# Interface edits in an antibody Fv designed against ribosomal protein bS20

The target was small ribosomal subunit protein bS20 from the Patescibacteria group.

Target sequence: MPIKPAAFKALRQTKKRTARNTKIRSDLEALVRRVRKTAGSDAAKAADWFRQTVKAIDRAVQRGVLKKNTAARTKSRLAKLIKSAAKR

Starting Fv, with VH and VL each numbered sequentially: VH: QVQLVQSGAEVKKPGASVKVSCKASGYTFTNYYMNWVRQAPRQGLEWMGMIRPGSGSTRYAQKFKDRVTMTRDTSTSTVYMELSSLRSEDTAVYYCARSDDSDDDFSGMDYWGQGTLVTVSS VL: DIVMTQTPLSLSVTPGQPASISCRSSESLLADLGWVDLYWYLHKPGQPPQLLIYLADIRASGVPDRFSGSGSGTDFTLKISRVEAEDVGVYYCMQAKKLPATFGGGTKVEIK

Folding the sequences together gives this model.
């Protein structure tokens, strides 16, 4: 069956959304890495990055890019990391 | 101070059952999974399963699924592991160990009980 | 089940010298957002296992900084920069990416 013009438009829109979602996930991973690297050296800076990361995670969940369970796990792991580093 | 205190050593015959207890203190019992891990003589560590104390729901390793039952009593902050149809190869030290109760997340076990030796002999 | 392979089986170390233990998984332990579900435990004689390293490279509370973990994907390493007498025991890696959680076969560390 030949592909109709509407099907071509739908495919282009799907590719654009996929690229955006991939970028959002990549940006989240970078934020998570930033908190992990900063926690051991600068607790105040790590706490600030953590707050920014939580906001980005919540936005990603709201947009359907990140699952709730992945978000909850990541927030919990980062919070524990910051708490453990502060005791050191 | 987190403590996990297990019941004492047991000697059992093949075909019997054993029920080991693990009493938790020093933390909110329902906020953490409780895991059971065993070590047979001259062998490594083997995860058997876990229970979520709040709901009582369990996940068992396939190897033990038909023989293990994990329960809890929230009023005493105690978890129980029962292993039935015992064989000589079930001779091991059995540990309870807590892990973080994040949504669908299994993480490492941070505090362990002292261990309970179960000996299965004819 | 994910198979965890440790090397060496045993290690005899002069006090003050470094030690390195390898762990390899049969599948990638990389999880969402760059987490690596790999743990290191020390089982000292007469004691229950003790968590040393969680999430591949984070030291647990109270663990000396001479212990460090590294690796990603399927290849992981535990390093002890200067082995002390109190470090004697059997070291285990464990994966928590998929249930059942599975342990490596262990590496016995001794002082010579």
């Amino acid at each position: 069956m030949p592909i109709k013009p509407a099907a071509f438009k739908a495919l282009r829109q799907t590719k654009k959304r996929t690229a955006r979602n991939t970028k959002i996930r990549s940006d989240l991973e970078a934020l998570v890495r930033r908190v992990r690297k900063t926690a051991g050296s600068d607790a105040a800076k790590a706490a600030d990055w953590f707050r920014q990361t939580v906001k980005a995670i919540d936005r990603a969940v709201q947009r359907g890019v990140l699952k709730k369970n992945t978000a909850a796990r990541t927030k919990s792991r980062l919070a524990k990391l910051i708490k453990s580093a502060a005791k050191r | 101070q987190v403590q996990l205190v297990q019941s004492g050593a047991e000697v059992k015959k093949p075909g019997a059952s054993v029920k080991v207890s693990c009493k938790a203190s020093g933390y909110t019992f329902t906020n953490y999974y409780m895991n059971w891990v065993r070590q047979a003589p001259r062998q490594g560590l083997e995860w058997m399963g876990m229970i979520r104390p709040g709901s009582g729901s369990t996940r068992y390793a396939q190897k033990f699924k038909d023989r293990v039952t994990m329960t809890r009593d929230t009023s005493t902050s105690t978890v129980y592991m029962e292993l039935s149809s015992l064989r000589s190869e079930d001779t091991a030290v059995y540990y309870c160990a807590r892990s973080d109760d994040s949504d669908d997340d299994f993480s490492g076990m941070d505090y362990w009980g002292q261990g309970t030796l179960v000996t299965v002999s004819s | 089940d994910i198979v965890m392979t440790q090397t060496p089986l045993s290690l005899s170390v002069t006090p003050g010298q470094p030690a390195s233990i390898s762990c390899r998984s049969s599948e990638s332990l990389l999880a969402d957002l760059g987490w690596v579900d790999l743990y290191w435990y020390l089982h000292k004689p007469g004691q229950p296992p003790q968590l040393l390293i969680y999430l591949a490279d984070i030291r647990a509370s109270g663990v000396p900084d001479r212990f460090s973990g590294s690796g990603s994907g399927t290849d992981f390493t535990l390093k002890i920069s200067r082995v002390e007498a109190e470090d004697v025991g059997v070291y285990y890696c464990m994966q928590a990416k998929k249930l059942p959680a599975t342990f490596g076969g262990g590496t016995k560390v001794e002082i010579k």

All structures and effects on binding were predicted computationally rather than measured.

## Round 1

Incorporating VL leucine 33 to aspartate, tryptophan 35 to leucine and aspartate 37 to phenylalanine was predicted to reduce affinity sharply. The starting design remained the incumbent.

Originally, VL Leu33 lay against target Leu28, Val32, Leu66 and Thr74. VL Trp35 contacted target Val32, Arg36, Arg77 and Leu78 and hydrogen-bonded to Thr74, while VL Asp37 formed a salt bridge with target Arg77. The variant could not be placed reliably, plausibly because it put a charge on a hydrophobic patch while removing a large ring and an ion pair.

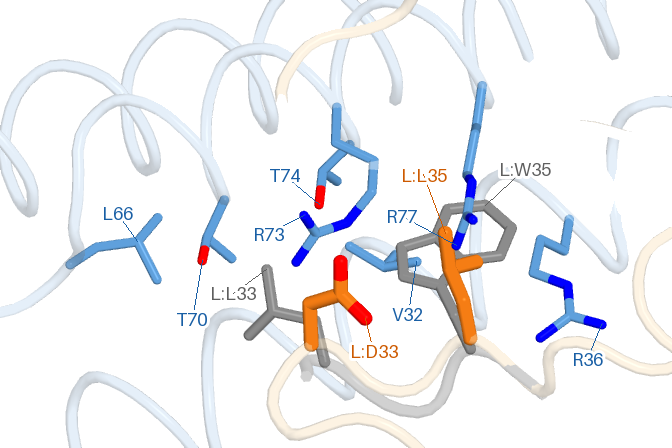
VL leucine 33 to aspartate and tryptophan 35 to leucine, overlaid on the incumbent's pose, with old side chains gray, new ones orange and target residues, including Val32, Leu66 and Thr74, blue. These views use one predicted model apiece and draw its polar contacts as dashes; only those that persist from model to model count as bonds in the text.

## Round 2

If VH aspartate 103 to tyrosine, VH phenylalanine 106 to proline and VL leucine 33 to glutamine were introduced, binding was expected to be severely compromised. The incumbent was kept.

Both VH residues had only grazed the target, whereas VL Leu33 occupied the hydrophobic patch. Polar glutamine may have suited that patch poorly, though proline could also have distorted CDR-H3. No dependable complex emerged to distinguish these explanations.

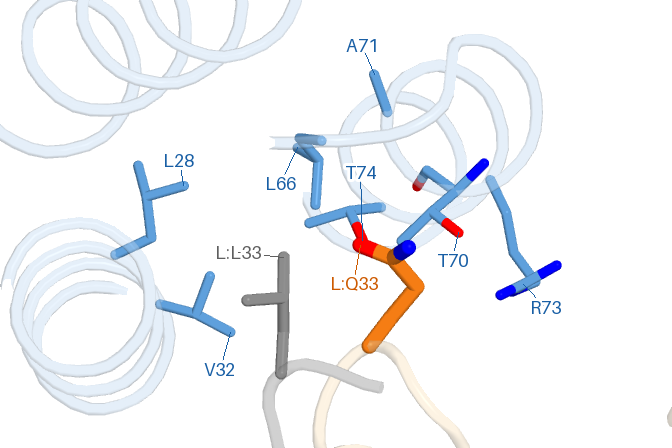
VL leucine 33 to glutamine, overlaid on the incumbent's pose near target Leu28, Val32 and Leu66.

## Round 3

With VH aspartate 105 to phenylalanine, VL tryptophan 35 to arginine and VL aspartate 37 to tryptophan, predicted affinity was greatly diminished versus the incumbent.

VH Asp105 had rested against target Arg73, and both VL residues had engaged target Arg77. The new contacts were uncertain, but removing acids and adding arginine probably opposed the positive charge of this surface.

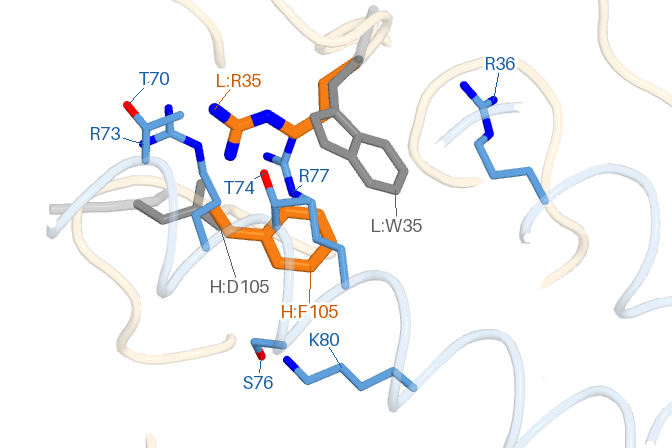
VL tryptophan 35 to arginine and VH aspartate 105 to phenylalanine, overlaid on the incumbent's pose near target Arg36, Arg73 and Arg77.

## Round 4

Incorporating VH aspartate 105 to glycine, VL leucine 55 to lysine and VL aspartate 57 to phenylalanine lowered computed affinity far below the incumbent's.

VL Leu55 had leaned on target Arg77, and VL Asp57 had paired with target Arg36. The variant had no well-defined binding mode. Lysine beside an arginine and the loss of a salt bridge were both likely liabilities.

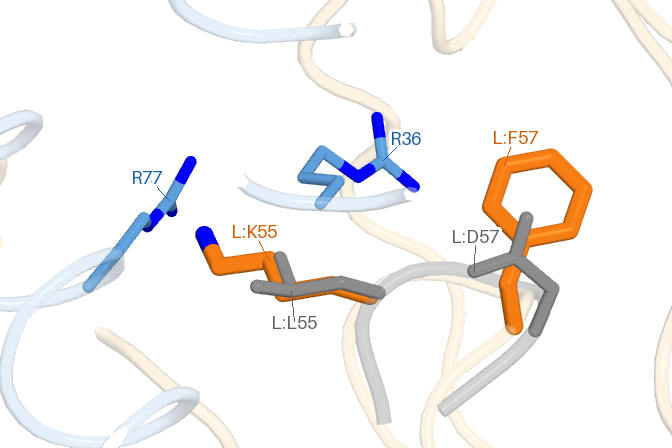
VL leucine 55 to lysine and aspartate 57 to phenylalanine, overlaid on the incumbent's pose near target Arg36 and Arg77.

## Round 5

If VH aspartate 104 to threonine, VH aspartate 105 to phenylalanine and VL tryptophan 35 to phenylalanine were introduced, binding was predicted to be much weaker than the incumbent's.

VH Asp104 had brushed target Asn69, with VH Asp105 beside target Arg73. The variant's placement was unresolved, but phenylalanine lacks the indole NH with which VL Trp35 could bond to target Thr74. A less acidic CDR-H3 may also have contributed.

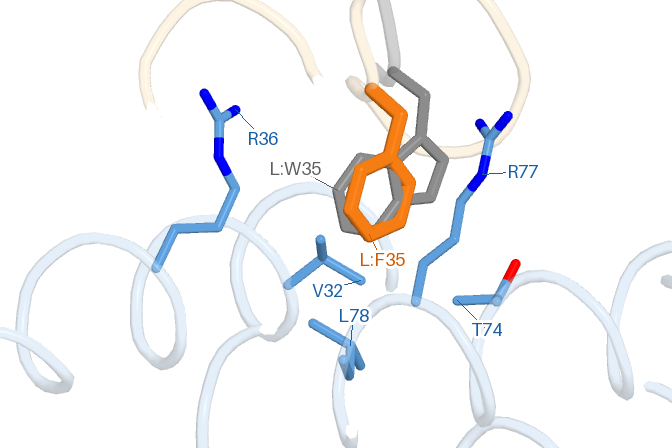
VL tryptophan 35 to phenylalanine, with target Val32, Arg36, Thr74, Arg77 and Leu78.

## Round 6

With VH aspartate 104 to threonine, VH aspartate 105 to phenylalanine and VL aspartate 32 to glutamate, modelled affinity fell far short of the incumbent's.

VL Asp32 had hydrogen-bonded to target Thr70, a contact the longer glutamate might have disturbed, although no trustworthy geometry was obtained. The VH edits matched those of round 5 while VL Trp35 was intact, so that earlier loss could not be assigned to tryptophan alone.

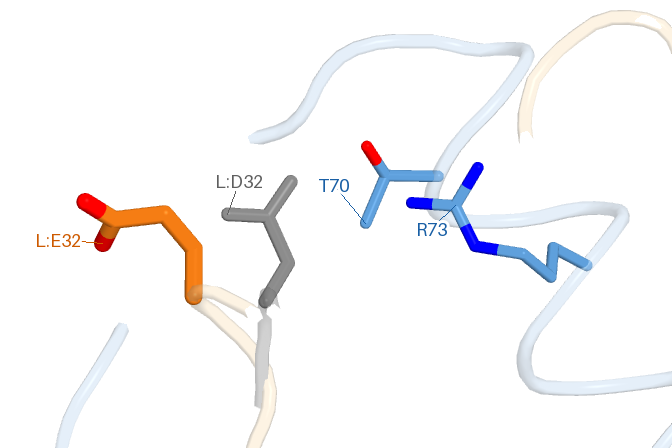
VL aspartate 32 to glutamate, overlaid on the incumbent's pose near target Thr70 and Arg73.

## Round 7

Incorporating VH aspartate 103 to histidine, VH serine 107 to aspartate and VL aspartate 57 to glutamate was predicted to boost affinity. This variant became the incumbent.

VH His103 replaced a marginal contact with packing against target Arg73 and a backbone hydrogen bond to target Asn69. VH Asp107 formed a salt bridge with target Arg77, where serine had made no persistent contact. VL Glu57 preserved the bridge to target Arg36, which also gained a backbone hydrogen bond with VL Gly34. A close approach of like charges between VL Arg59 and target Arg88 disappeared. Better charge pairing was a plausible cause, but no edit was isolated.

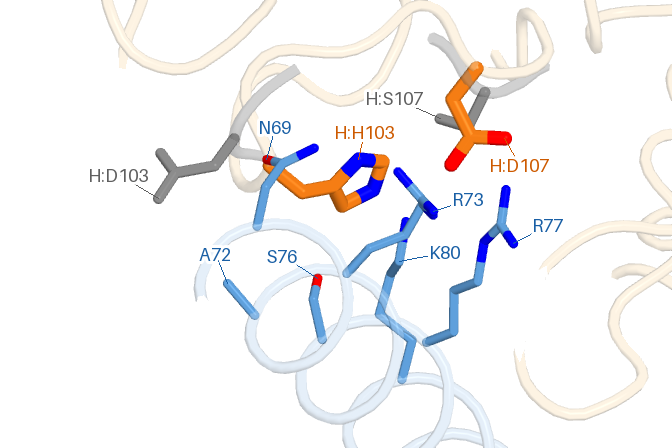
VH aspartate 103 to histidine and serine 107 to aspartate, with target Asn69, Arg73 and Arg77.

## Round 8

If VH phenylalanine 106 to isoleucine, VL aspartate 32 to proline and VL glycine 34 to asparagine were added, binding was expected to improve greatly. All three edits were carried into the new incumbent.

VL Pro32 stayed against target Thr70 but gave up aspartate's hydrogen bond there and the salt bridge to target Arg25 seen in the previous incumbent. VL Asn34 kept the backbone bond to target Arg36 and added contact with target Glu29. Neither residue at VH 106 engaged the target consistently, yet neighbouring VH Asp104 and Asp105 gained hydrogen bonds to target Asn69. Loop shape may therefore have mattered, with proline perhaps stiffening CDR-L1.

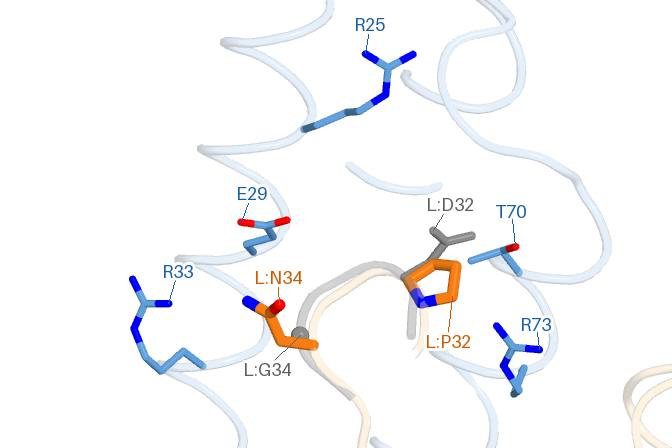
VL aspartate 32 to proline and glycine 34 to asparagine, with target Arg25, Glu29 and Thr70.

## Round 9

With VL leucine 33 to phenylalanine, tryptophan 35 to phenylalanine and aspartate 37 to glutamate, predicted affinity was diminished versus the incumbent, which was retained.

VL Phe33 extended its reach to target Glu29, Val32 and Arg36, and VL Glu37 bridged target Arg73 as well as Arg77. However, VL Phe35 lost touch with target Thr74, and VH Ser102 lost a hydrogen bond to target Ser76. These losses may have outweighed the gains, though the contacts alone did not settle this.

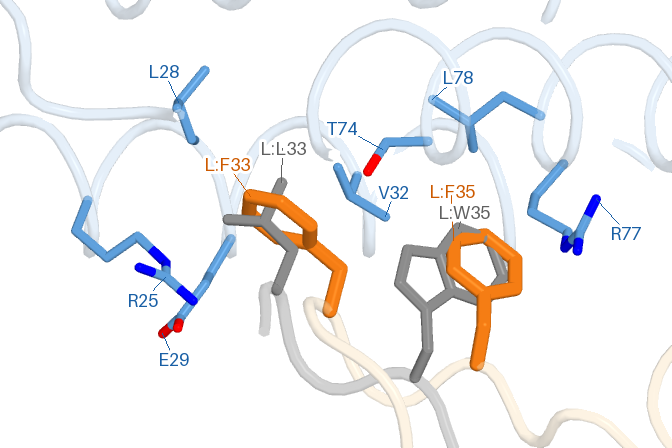
VL leucine 33 to phenylalanine and tryptophan 35 to phenylalanine, with target Leu28, Glu29, Val32 and Thr74.

## Round 10

Incorporating VH histidine 103 to asparagine, VH aspartate 107 to tyrosine and VL glutamate 57 to aspartate was predicted to reduce affinity steeply. The incumbent stood.

VH Asn103 touched target Ala72 instead of Arg73. VH Tyr107 lay along target Arg77 and Lys80 without the former salt bridge, although VH Asp105 now paired with Arg77. Hydrogen bonds from VH Asp100 to target Ser76 and from VH Asp104 to target Asn69 were lost. Because VL Asp57 still bridged target Arg36, the CDR-H3 changes seemed the likelier cause.

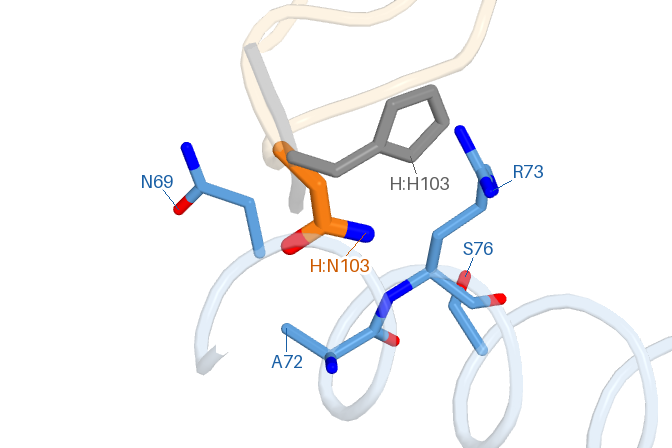
VH histidine 103 to asparagine, with target Asn69, Ala72, Arg73 and Ser76.

## Round 11

If VH aspartate 107 to tyrosine, VL proline 32 to glutamine and VL leucine 55 to valine were introduced, binding was expected to be far poorer than the incumbent's.

The edits removed an acidic partner of target Arg77, shortened a side chain resting on it and replaced the proline at target Thr70. With no credible bound arrangement, a weaker hold on Arg77 and a looser CDR-L1 remained conjectures.

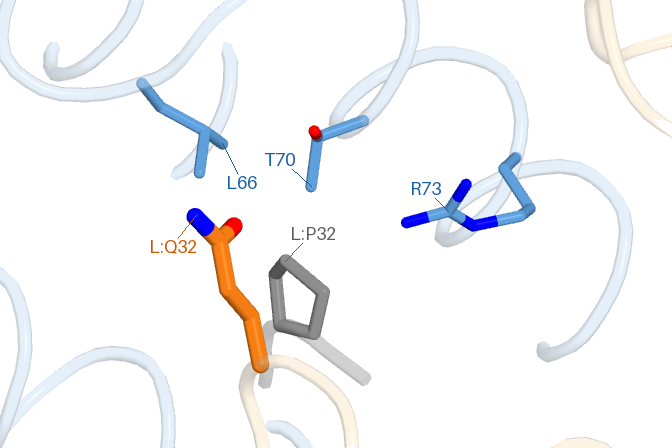
VL proline 32 to glutamine, overlaid on the incumbent's pose near target Leu66, Thr70 and Arg73.

## Round 12

With VL leucine 33 to phenylalanine, asparagine 34 to aspartate and tryptophan 35 to leucine, computed affinity was greatly diminished versus the incumbent.

The new contacts could not be assigned. Aspartate may have been repelled by target Glu29, which VL Asn34 had touched, and leucine could supply neither the broad face of VL Trp35 nor its side-chain hydrogen bond.

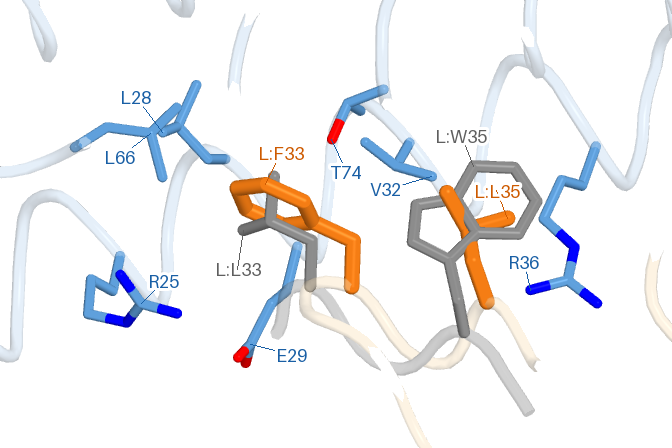
VL leucine 33 to phenylalanine and tryptophan 35 to leucine, with target Leu28, Val32, Leu66 and Thr74.

## Round 13

Incorporating VH histidine 103 to tyrosine, VL tryptophan 35 to leucine and VL glutamate 57 to serine caused a large drop in predicted affinity. The incumbent was unchanged.

VH His103 had contacted target Arg73, and both VL residues had engaged target Arg36. Losing the ring and the acid around Arg36 was probably costly, although the variant's orientation was too uncertain to confirm this.

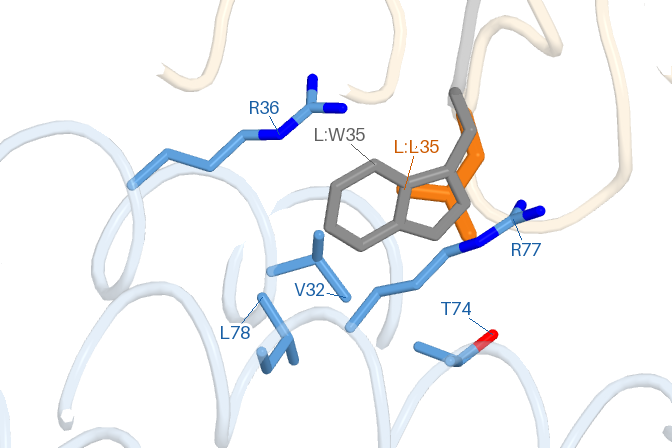
VL tryptophan 35 to leucine, with target Val32, Arg36, Thr74, Arg77 and Leu78.

## Round 14

If VH aspartate 104 to threonine, VL asparagine 34 to glycine and VL tryptophan 35 to phenylalanine were introduced, binding was predicted to be severely compromised relative to the incumbent.

VH Thr104 still hydrogen-bonded to target Asn69, but VL Gly34 no longer reached target Glu29, and VL Phe35 lost target Arg36 and Thr74. VH Asp107 also lost its bridge to target Arg77, and VL Leu33 parted from target Leu66. Despite some new CDR-H3 contacts, the centre of the interface appeared to loosen.

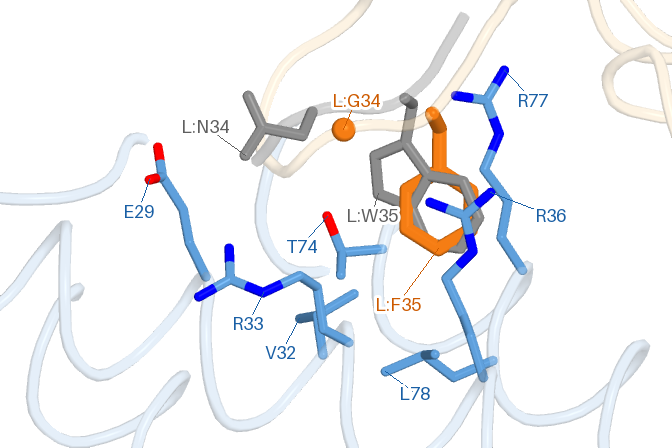
VL tryptophan 35 to phenylalanine and asparagine 34 to glycine, with target Glu29, Arg36, Thr74 and Arg77.

## Round 15

With VH serine 102 to leucine, VH histidine 103 to threonine and VL proline 32 to alanine, modelled affinity was far below the incumbent's.

The original residues had contacted target Ser76, Arg73 and Thr70, respectively. No reliable complex was found. Loss of the serine hydroxyl, the histidine ring or the proline's backbone constraint could each have contributed.

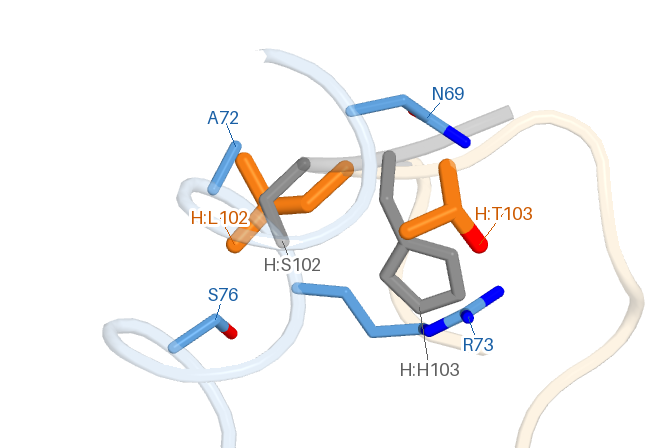
VH histidine 103 to threonine and serine 102 to leucine, with target Asn69, Ala72, Arg73 and Ser76.

## Final design and target preferences

The best design came from round 8 and was predicted to bind far better than the start. It carried VH His103, Ile106 and Asp107 with VL Pro32, Asn34 and Glu57, and its interface was modelled with confidence.

Final sequence: VH: QVQLVQSGAEVKKPGASVKVSCKASGYTFTNYYMNWVRQAPRQGLEWMGMIRPGSGSTRYAQKFKDRVTMTRDTSTSTVYMELSSLRSEDTAVYYCARSDDSHDDIDGMDYWGQGTLVTVSS VL: DIVMTQTPLSLSVTPGQPASISCRSSESLLAPLNWVDLYWYLHKPGQPPQLLIYLAEIRASGVPDRFSGSGSGTDFTLKISRVEAEDVGVYYCMQAKKLPATFGGGTKVEIK

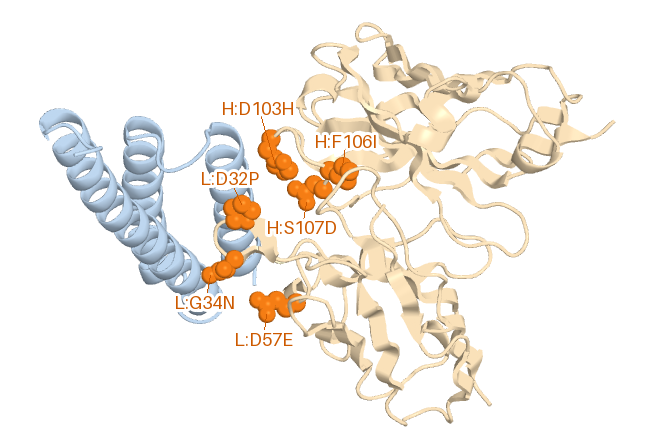
The final complex, with the target pale blue, the binder pale orange and side chains differing from the start shown as orange spheres.

The predictions favored a hydrophobic centre bordered by acids. VL Leu33 and Trp35 covered the target patch around Leu28, Val32, Leu66 and Leu78, with tryptophan also hydrogen-bonding to target Thr74. Carboxylates met the target's arginines: VL Asp37 and VH Asp107 at Arg77, VH Asp105 at Arg73 and VL Glu57 at Arg36. VL Tyr39 and Leu55 further enclosed target Arg77, and VL Ile58 covered target Leu81.

Elsewhere, the favored design used small polar side chains, with VH Asp100 and Ser102 at target Ser76, VH Asp104 at target Asn69 and neutral VL Asn34 at target Glu29. The compact rings of VH His103 and VL Pro32 rested on target Arg73 and Thr70, respectively.

Because edits always came in groups, preferences at single positions remained inferences. Within that limit, the predictions argued against replacing VL Trp35, even with phenylalanine, and against polar or bulkier residues at VL 33. They also disfavored removing the acids that faced the target's arginines or adding positive charge beside them.